The starting design is a 65-residue minibinder with two helices joined by a long loop, set against a largely helical site on a DUF305 domain-containing protein from an Actinomycetota bacterium. All structures and binding outcomes described here come from computation, and none has been measured.

Target sequence: MRGSDLGPGPSLVFIGSRVGRKTISTQTRSMNGADVMFAQMMIPHHEQAVEMSTLAETRATDVEIVALAELIKGEQQPEIDSMTAWLQAWGSSVMDHDEAMAMGHGMQGMLSDAQIAELKAASGPQFDRLYATYMIAHHEGAIEMAKQVVESTNADVAALAKSIIAGQTGEIEQLKAFLEQ

Starting binder sequence: VLTEREREEAIARFKAALEAAFGRPGGSAGPVFPPPRRRFKGDDTRTELFREFREAVRALKRRNR

Predicted structure:
């Protein structure tokens, strides 16, 4: 059996997966526990970066920080949306911040409630330096999380992981350059 | 220190450069200034545009001291 004339069907691991069975598209995506864990942990991780960057809209004063915060928010929200859609398609739950924090591992670099409160209380130059310091650590955590799935057989997961590593490495450079002035 | 006007202009110029390089949903091709001098792709292009923005900002800060 060649598979070329078989009914529609992806190269698929799950009952109910419905892509690529000899159809035009073969975007069959297998899913495994590491991919699920990555999306479940990275969503709340990204949501905190969006929260921090939203605080910057009214608190940041240095133009480098204003521009970086806008960039980070604009990049990470679509990534949240993608991972959310993946979990829904996989039949897996989306975890909120408290659920992910209760898991304890795989969310490196997250700010504590006290650190978030510190950002909320700051403005101007103090905010700028706290934001940069905390966002560097936060990004370093995201990079370590993404490394766990950079070799995923799910092409969408692997591509996002590579994009996170490359993009957030560049953003760490800019945040460090701000702190070095 | 940048004046309020200098700050707003620097950010607007940077956003326009990003739009010219990557476009945005539903928007026109950034009408504000010419496309980037080099055609970088993906994250390398974004990083280069930010570096250019940072150097322009810091040059203005040095002038204003």
């Amino acid at each position: 059996m060649r598979g070329s004339d078989l009914g529609p069907g992806p190269s698929l691991v799950f009952i109910g997966s419905r892509v690529g069975r000899k159809t035009i598209s073969t975007q069959t995506r297998s899913m495994n526990g590491a991919d699920v864990m990555f999306a479940q942990m990275m969503i709340p991780h990204h949501e905190q970066a969006v929260e921090m960057s939203t605080l910057a809209e009214t608190r940041a004063t240095d133009v480098e920080i204003v521009a970086l915060a806008e960039l980070i928010k604009g990049e990470q929200q679509p990534e949240i949306d993608s991972m959310t859609a993946w979990l829904q398609a996989w039949g897996s739950s989306v975890m909120d911040h408290d659920e992910a924090m209760a898991m304890g591992h795989g969310m490196q670099g997250m700010l504590s409630d006290a650190q978030i409160a510190e950002l909320k209380a700051a403005s101007g130059p103090q905010f700028d330096r706290l934001y940069a310091t905390y966002m560097i650590a936060h990004h370093e955590g995201a990079i370590e999380m993404a490394k766990q799935v950079v070799e995923s057989t799910n092409a969408d997961v692997a591509a996002l992981a590579k994009s996170i590593i490359a993009g957030q490495t560049g953003e760490i450079e800019q945040l460090k350059a701000f702190l070095e002035q | 220190v940048l004046t309020e006007r200098e700050r707003e202009e620097a950010i607007a110029r940077f956003k326009a450069a990003l739009e010219a390089a990557f476009g945005r949903p539903g928007g026109s091709a950034g009408p504000v200034f010419p496309p980037p001098r080099r055609r970088f792709k993906g994250d390398d292009t974004r990083t280069e545009l930010f570096r250019e923005f940072r150097e322009a900002v810091r040059a203005l800060k040095r002038r204003n001291r």

The binder's first helix lies along target residues Val63 to Leu71, using Arg7, Ile11, Phe14 and Lys15. Its second helix spans that stretch and another running from target Ala166 to Gln181, with the binder's Phe50 between them and several charged side chains nearby. Each step alters the incumbent, the best binder so far.

## Step 1: Phe14Leu

Phe14, in the binder's first helix, rests against target Ala67 and Leu71. With leucine there, the design ranks lower. Leu14 touches target Val63 instead, and the binder adopts a different pose. The smaller side chain probably cannot cover the surface the ring did.

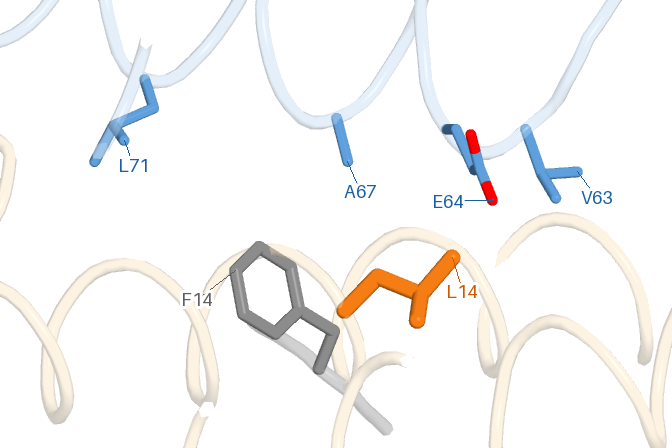
Phe14Leu beside target Val63, Glu64, Ala67 and Leu71, with the old side chain gray, the new one orange and target residues blue. In every panel, a dashed line is a polar contact in that particular model; the text counts only contacts that most of the models share.

## Step 2: Pro34Ser

Pro34 sits in the binder's loop and has no lasting contact with the target. The serine variant comes out ahead in the prediction and becomes the incumbent. Ser34 only grazes target Ser82, Trp86 and Asp156, while the binder's Ile11 loses target Val66. These contacts hardly explain the gain, though removing a rigid proline may let the loop settle differently.

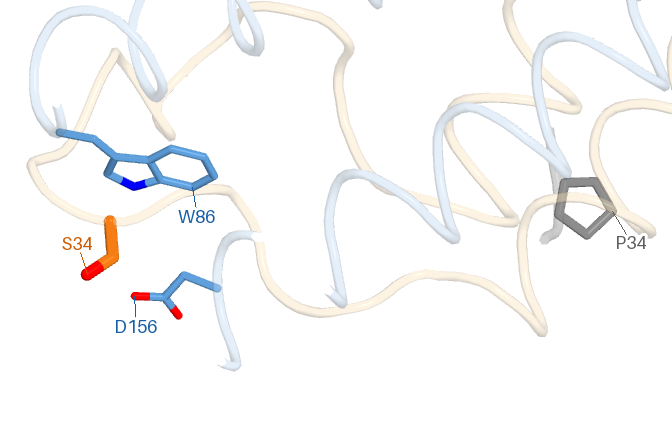
Pro34Ser near target Trp86 and Asp156, with the old binder laid onto the new pose.

## Step 3: Arg51Glu

Arg51, in the binder's second helix, forms a salt bridge with target Glu173. Reversing its charge yields a design that ranks lower. Glu51 hydrogen-bonds to target Gln174 and the pose shifts: the first helix gains contact with target Val66 and Glu70, but the binder's Arg54 leaves target Ala177. Trading an attractive charge pair for neighboring acids is the likely cost.

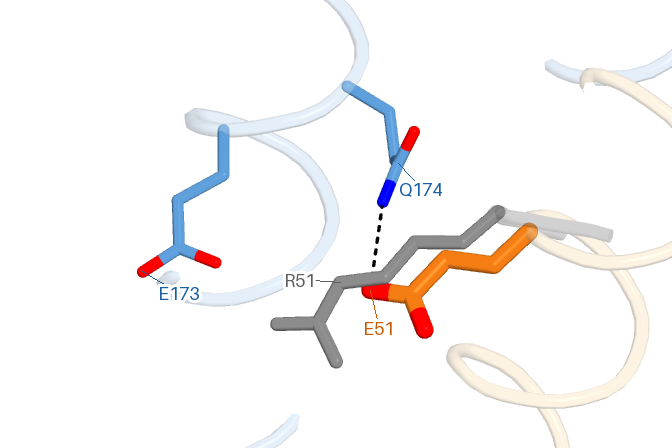
Arg51Glu with target Glu173 and Gln174.

## Step 4: Pro36Tyr/Phe40Leu/Arg46His

In the binder's loop, Pro36 makes no consistent contact and Phe40 lies against target Lys162 and Ser163. Arg46, in the second helix, touches target Leu71 and forms a salt bridge with Glu75. The variant falls far behind in the prediction, with no reliable placement on the target. Histidine is shorter than arginine and mostly uncharged, so it may forfeit the bridge, but any of these substitutions could be responsible.

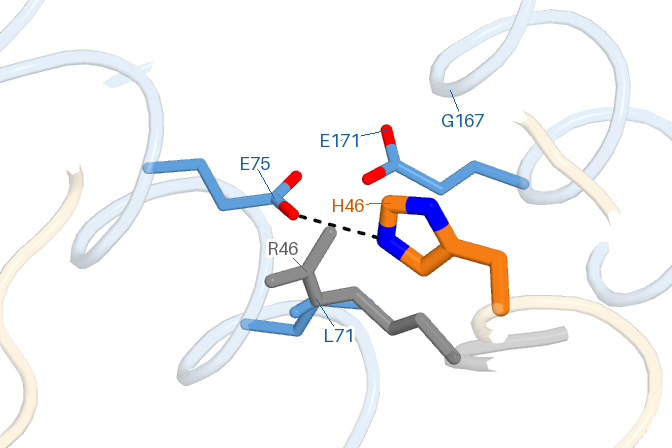
Arg46His with target Leu71, Glu75, Gly167 and Glu171.

## Step 5: Val32Ile/Pro35Tyr/Arg46Tyr

The binder's Val32 has no regular partner, its loop neighbor Pro35 rests on target Trp86, and Arg46 meets target Leu71 and Glu75. Together these substitutions rank lower. In a shifted pose, Ile32 remains unengaged, Tyr35 brushes target Glu75, and Tyr46 keeps Leu71 but has no salt bridge. The binder's Phe50 also reaches Leu71. Losing the bridge or the Trp86 contact could each account for the decline.

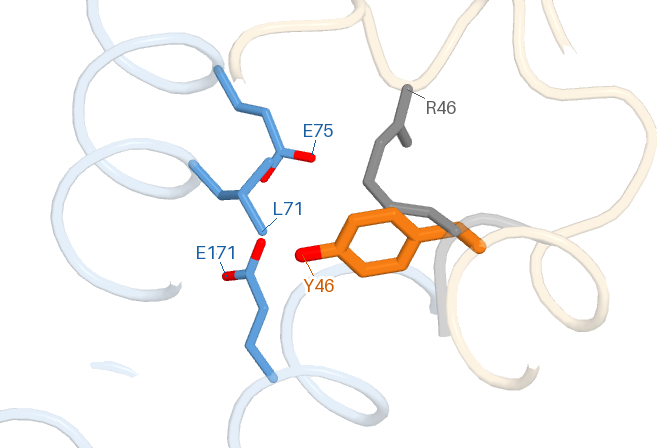
Arg46Tyr with target Leu71, Glu75 and Glu171.

## Step 6: Ile11Leu

In the incumbent's first helix, Ile11 touches only target Val63. The leucine version ranks higher and is carried forward with Ser34. Leu11 keeps Val63 and adds target Ala67. Leucine branches farther from the backbone, which may fit this shallow nonpolar patch better, and it generally suits helices well.

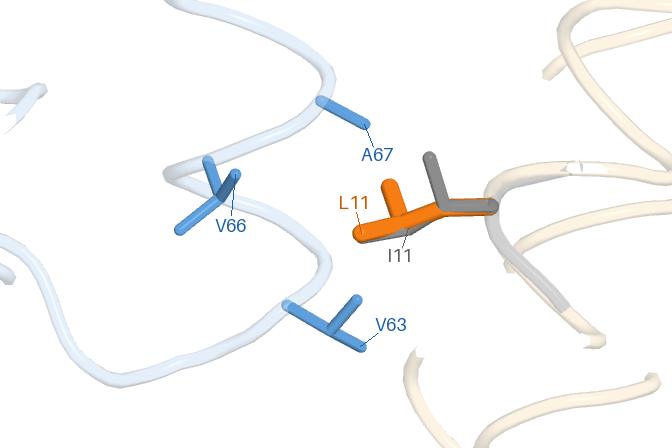
Ile11Leu with target Val63, Val66 and Ala67.

## Step 7: Arg51Glu

This charge reversal is now made with Leu11 present, where the binder's Arg51 still pairs with target Glu173. It comes out behind in the prediction again. Glu51 makes only glancing contact with target Gln174. The binder's Phe14 gains target Leu71, while Arg54 once more loses target Ala177. Similar results on both backgrounds suggest that an acid is poorly suited to facing Glu173.

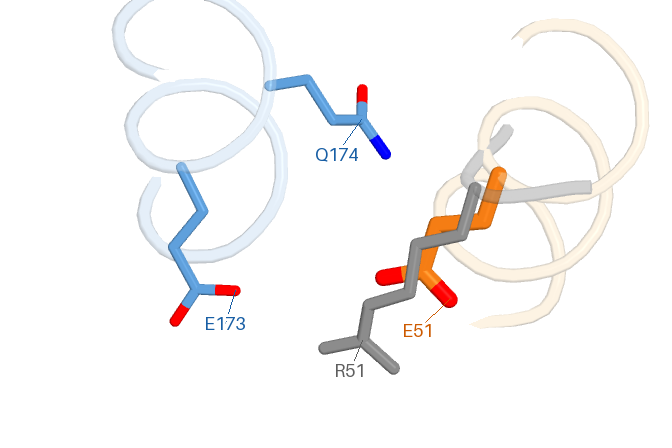
Arg51Glu in the Leu11 design, with target Glu173 and Gln174.

## Step 8: Gly27Arg/Arg39Glu/Thr47Arg

The binder's loop residues Gly27 and Arg39 have no stable target contacts, while Thr47 in the second helix sits against target Gly170. The combination ranks lower. Neither new loop residue engages the target. Arg47 hydrogen-bonds to the backbone of target Ala166 and forms a salt bridge with Glu173, but the binder's Arg51 loses its own bridge to that glutamate. The arginines may be competing, although this step cannot separate the substitutions.

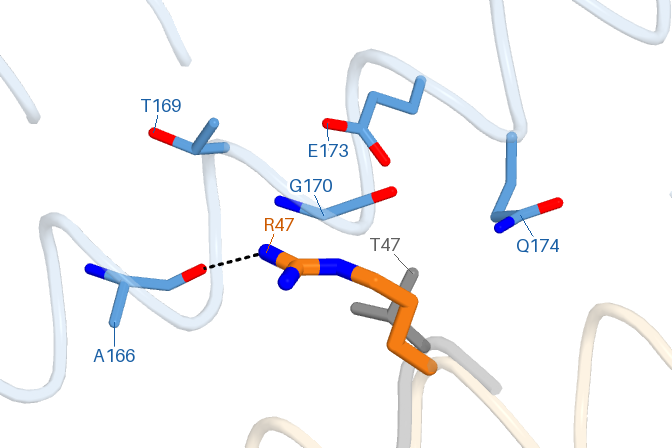
Thr47Arg with target Ala166, Thr169, Gly170, Glu173 and Gln174.

## Step 9: Phe40Lys/Arg54Leu/Val57Pro

The binder's Phe40 touches target Lys162. In its second helix, Arg54 lies against target Glu64 and Ala177 and hydrogen-bonds to Gln174, while Val57 meets target Val63. This design ranks far lower, and the prediction finds no dependable binding position. Each substitution is a plausible cause: lysine brings like charges together, leucine cannot make the hydrogen bond, and proline tends to break a helix.

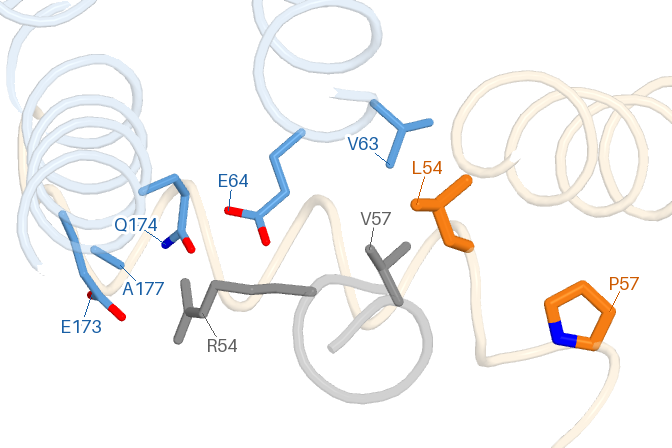
Arg54Leu and Val57Pro laid onto the earlier design's pose, with target Val63, Glu64, Glu173, Gln174 and Ala177.

## Step 10: Thr47Arg

Here the binder's Thr47, which contacts target Gly170, is replaced alone. The result is behind the incumbent in the prediction. Arg47 still touches Gly170 and the binder's Phe14 picks up target Leu71, but Arg51 again loses target Glu173, this time with no replacement bridge. A long cation one helical turn from Arg51 appears to disturb that pairing, which could also explain step 8.

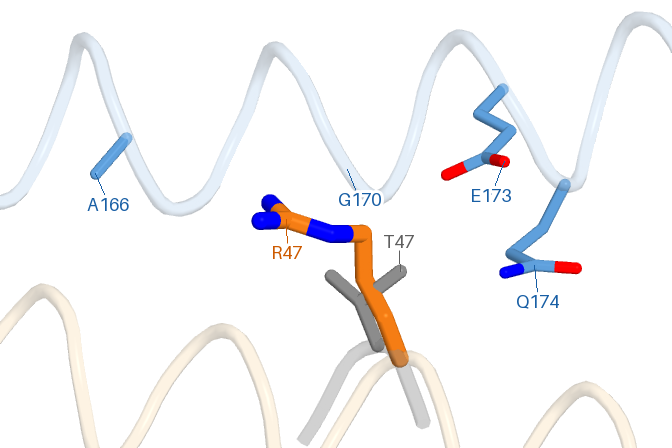
Thr47Arg with target Ala166, Gly170, Glu173 and Gln174.

## Step 11: Arg46Ser/Thr47Asn/Phe50Thr

All these positions lie in the binder's second helix. Arg46 engages target Leu71 and Glu75, Thr47 meets Gly170, and Phe50 nestles among target Glu64, Ala67, Leu68 and Gln174. The variant ranks far lower, and its placement becomes uncertain. Small polar side chains probably replace neither the central ring nor the salt bridge, though their separate effects are unknown.

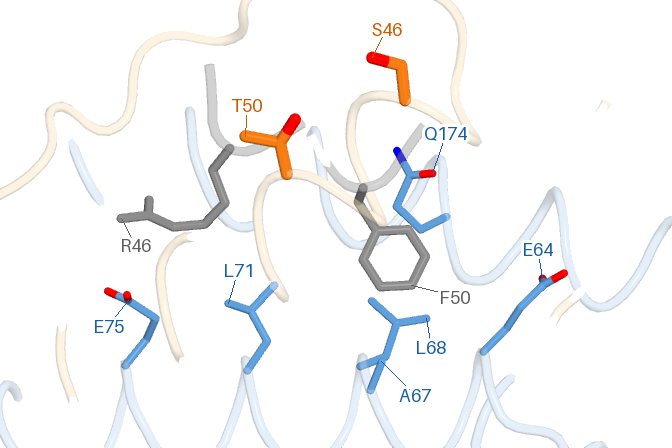
Phe50Thr and Arg46Ser laid onto the earlier design's pose, with target Glu64, Ala67, Leu68, Leu71, Glu75 and Gln174.

## Step 12: Gly27Arg

Gly27, a binder loop residue without a lasting target partner, now changes by itself. The design ranks about level with the incumbent, which stays. Arg27 finds no partner either, although the binder's Phe14 gains target Leu71. The position seems tolerant because it lies outside the interface.

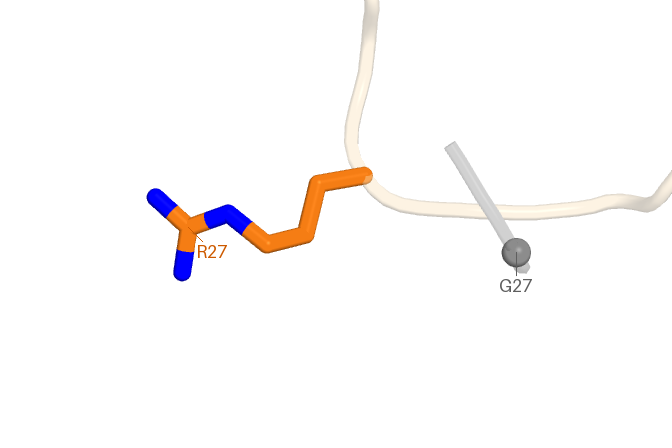
Gly27Arg with the old binder laid onto the new pose and no target residue close enough to draw.

## Step 13: Val32Pro

Val32 is another binder loop residue with no consistent hold on the target. Proline leaves the ranking essentially unchanged and is not kept. Pro32 skims target Ser82, Ala85 and Trp86, and the binder's Phe40 gains target Ser163. These additions are apparently too marginal to matter.

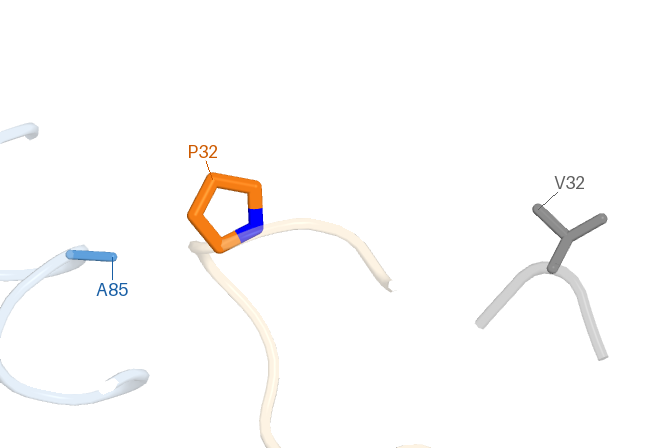
Val32Pro near target Ala85, with the old binder laid onto the new pose.

## Step 14: Arg39Glu

The binder's Arg39, also unengaged in the loop, has its charge reversed. The variant comes out roughly even in the prediction, so the incumbent remains. Glu39 likewise stays free of the target. With Gly27Arg also neutral alone, Thr47Arg is the likeliest source of the loss in step 8.

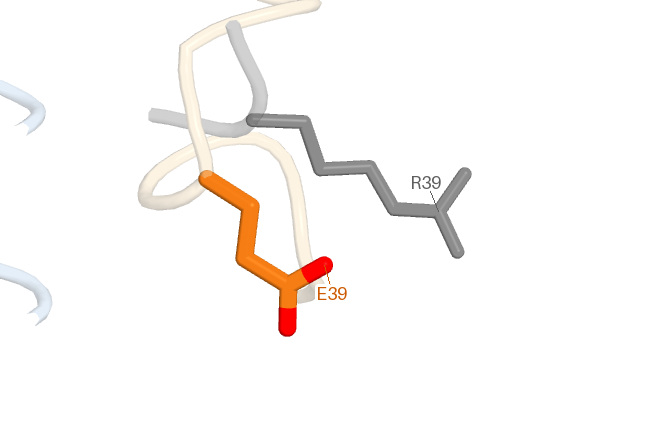
Arg39Glu, with no target residue close enough to draw.

## Step 15: Arg54Thr

The binder's Arg54 reaches target Glu64 and Ala177 and hydrogen-bonds to Gln174. Threonine puts the design far behind in the prediction. No trustworthy pose emerges from this single substitution. Arginine's length and charged tip probably tie together both sides of the site, which neither threonine nor the leucine of step 9 would be expected to do.

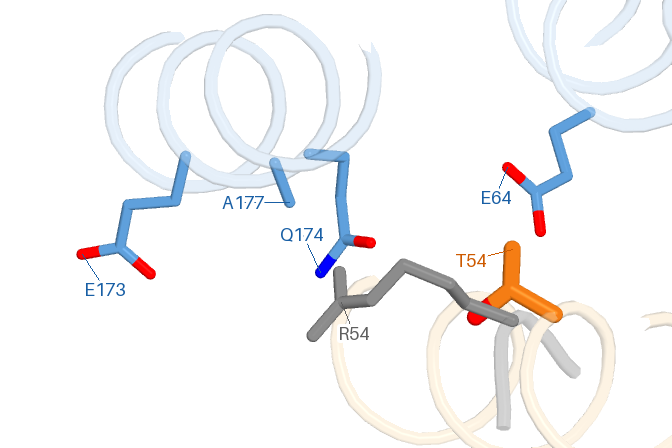
Arg54Thr with target Glu64, Glu173, Gln174 and Ala177.

## Step 16: Arg58Lys

Late in the binder's second helix, Arg58 forms a salt bridge with target Glu64, hydrogen-bonds to the backbone of Ala177 and touches Gln181. The lysine variant ranks far lower. Lys58 holds none of these contacts, and the pose shifts. Since the charge is preserved, the position probably needs arginine's broad guanidinium group, which can donate hydrogen bonds in several directions at once.

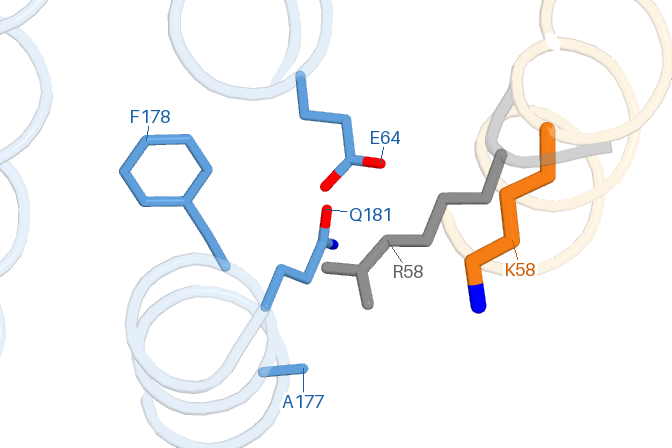
Arg58Lys with target Glu64, Ala177, Phe178 and Gln181.

## Step 17: Lys15Arg/Asp43Ala/Lys61Arg

The binder's Lys15, in the first helix, pairs with target Glu70. In the second helix, Asp43 has no steady partner in the incumbent, and Lys61 pairs with target Asp62. This set comes out ahead in the prediction and is kept. Arg15 retains Glu70, Ala43 settles against target Ala166, and Arg61 bridges to target Glu64 as well as Asp62. The binder's Arg46 loses target Leu71. The wider charge network and the small nonpolar contact may both help, but no substitution can be credited individually.

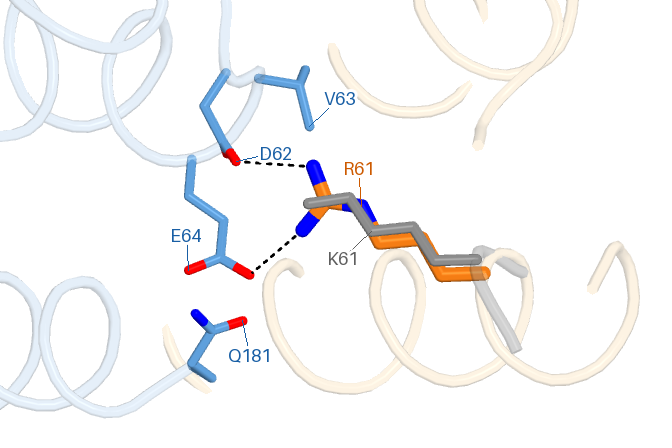
Lys61Arg with target Asp62, Val63, Glu64 and Gln181.

## The resulting design

The best design carries Ile11Leu/Lys15Arg/Pro34Ser/Asp43Ala/Lys61Arg. It ranks far higher than the start, and its interface is predicted with confidence.

Final binder sequence: VLTEREREEALARFRAALEAAFGRPGGSAGPVFSPPRRRFKGADTRTELFREFREAVRALRRRNR

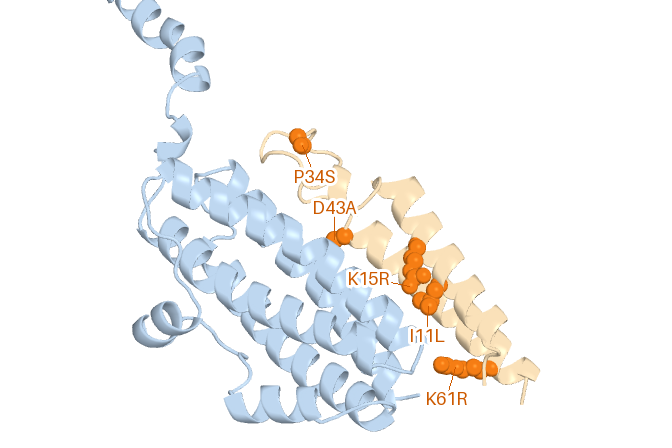
The whole final complex, with the target pale blue, the binder pale orange and side chains that differ from the start as orange spheres.

## What this target wants

The predictions favor nonpolar cover over target Val63, Val66, Ala67, Leu68 and Leu71. The binder supplies it through Leu11, Phe14, Leu18, Phe50, Phe53 and Val57, with leucine preferred to isoleucine at 11 and phenylalanine to leucine at 14. In the final model, the loop's Phe40 also covers target Ser82, Trp86, Ala159 and Leu160. Phe40 and Phe50 were replaced only in combinations, so their individual importance is inferred.

Around this core, the predictions favor arginines facing the target's acids. The strongest evidence is for the binder's Arg54, which spans target Glu64, Gln174 and Ala177, and Arg58, which links Glu64 to the Ala177 backbone. Binder Arg51 pairs with target Glu173. With less direct evidence, binder Arg46 serves Glu75, Arg15 serves Glu70, and Arg61 serves Asp62 and Glu64, while Arg7 hydrogen-bonds to the backbone of target Thr61.

Compact binder residues at 43 and 47 appear to suit target Ala166 and Gly170, and serine is favored over proline at 34 for unclear reasons. The predictions argue against an acid at binder position 51, arginine at 47, a short side chain at 54 and even lysine at 58. The substitutions tested alone at loop positions 27, 32 and 39 make little difference.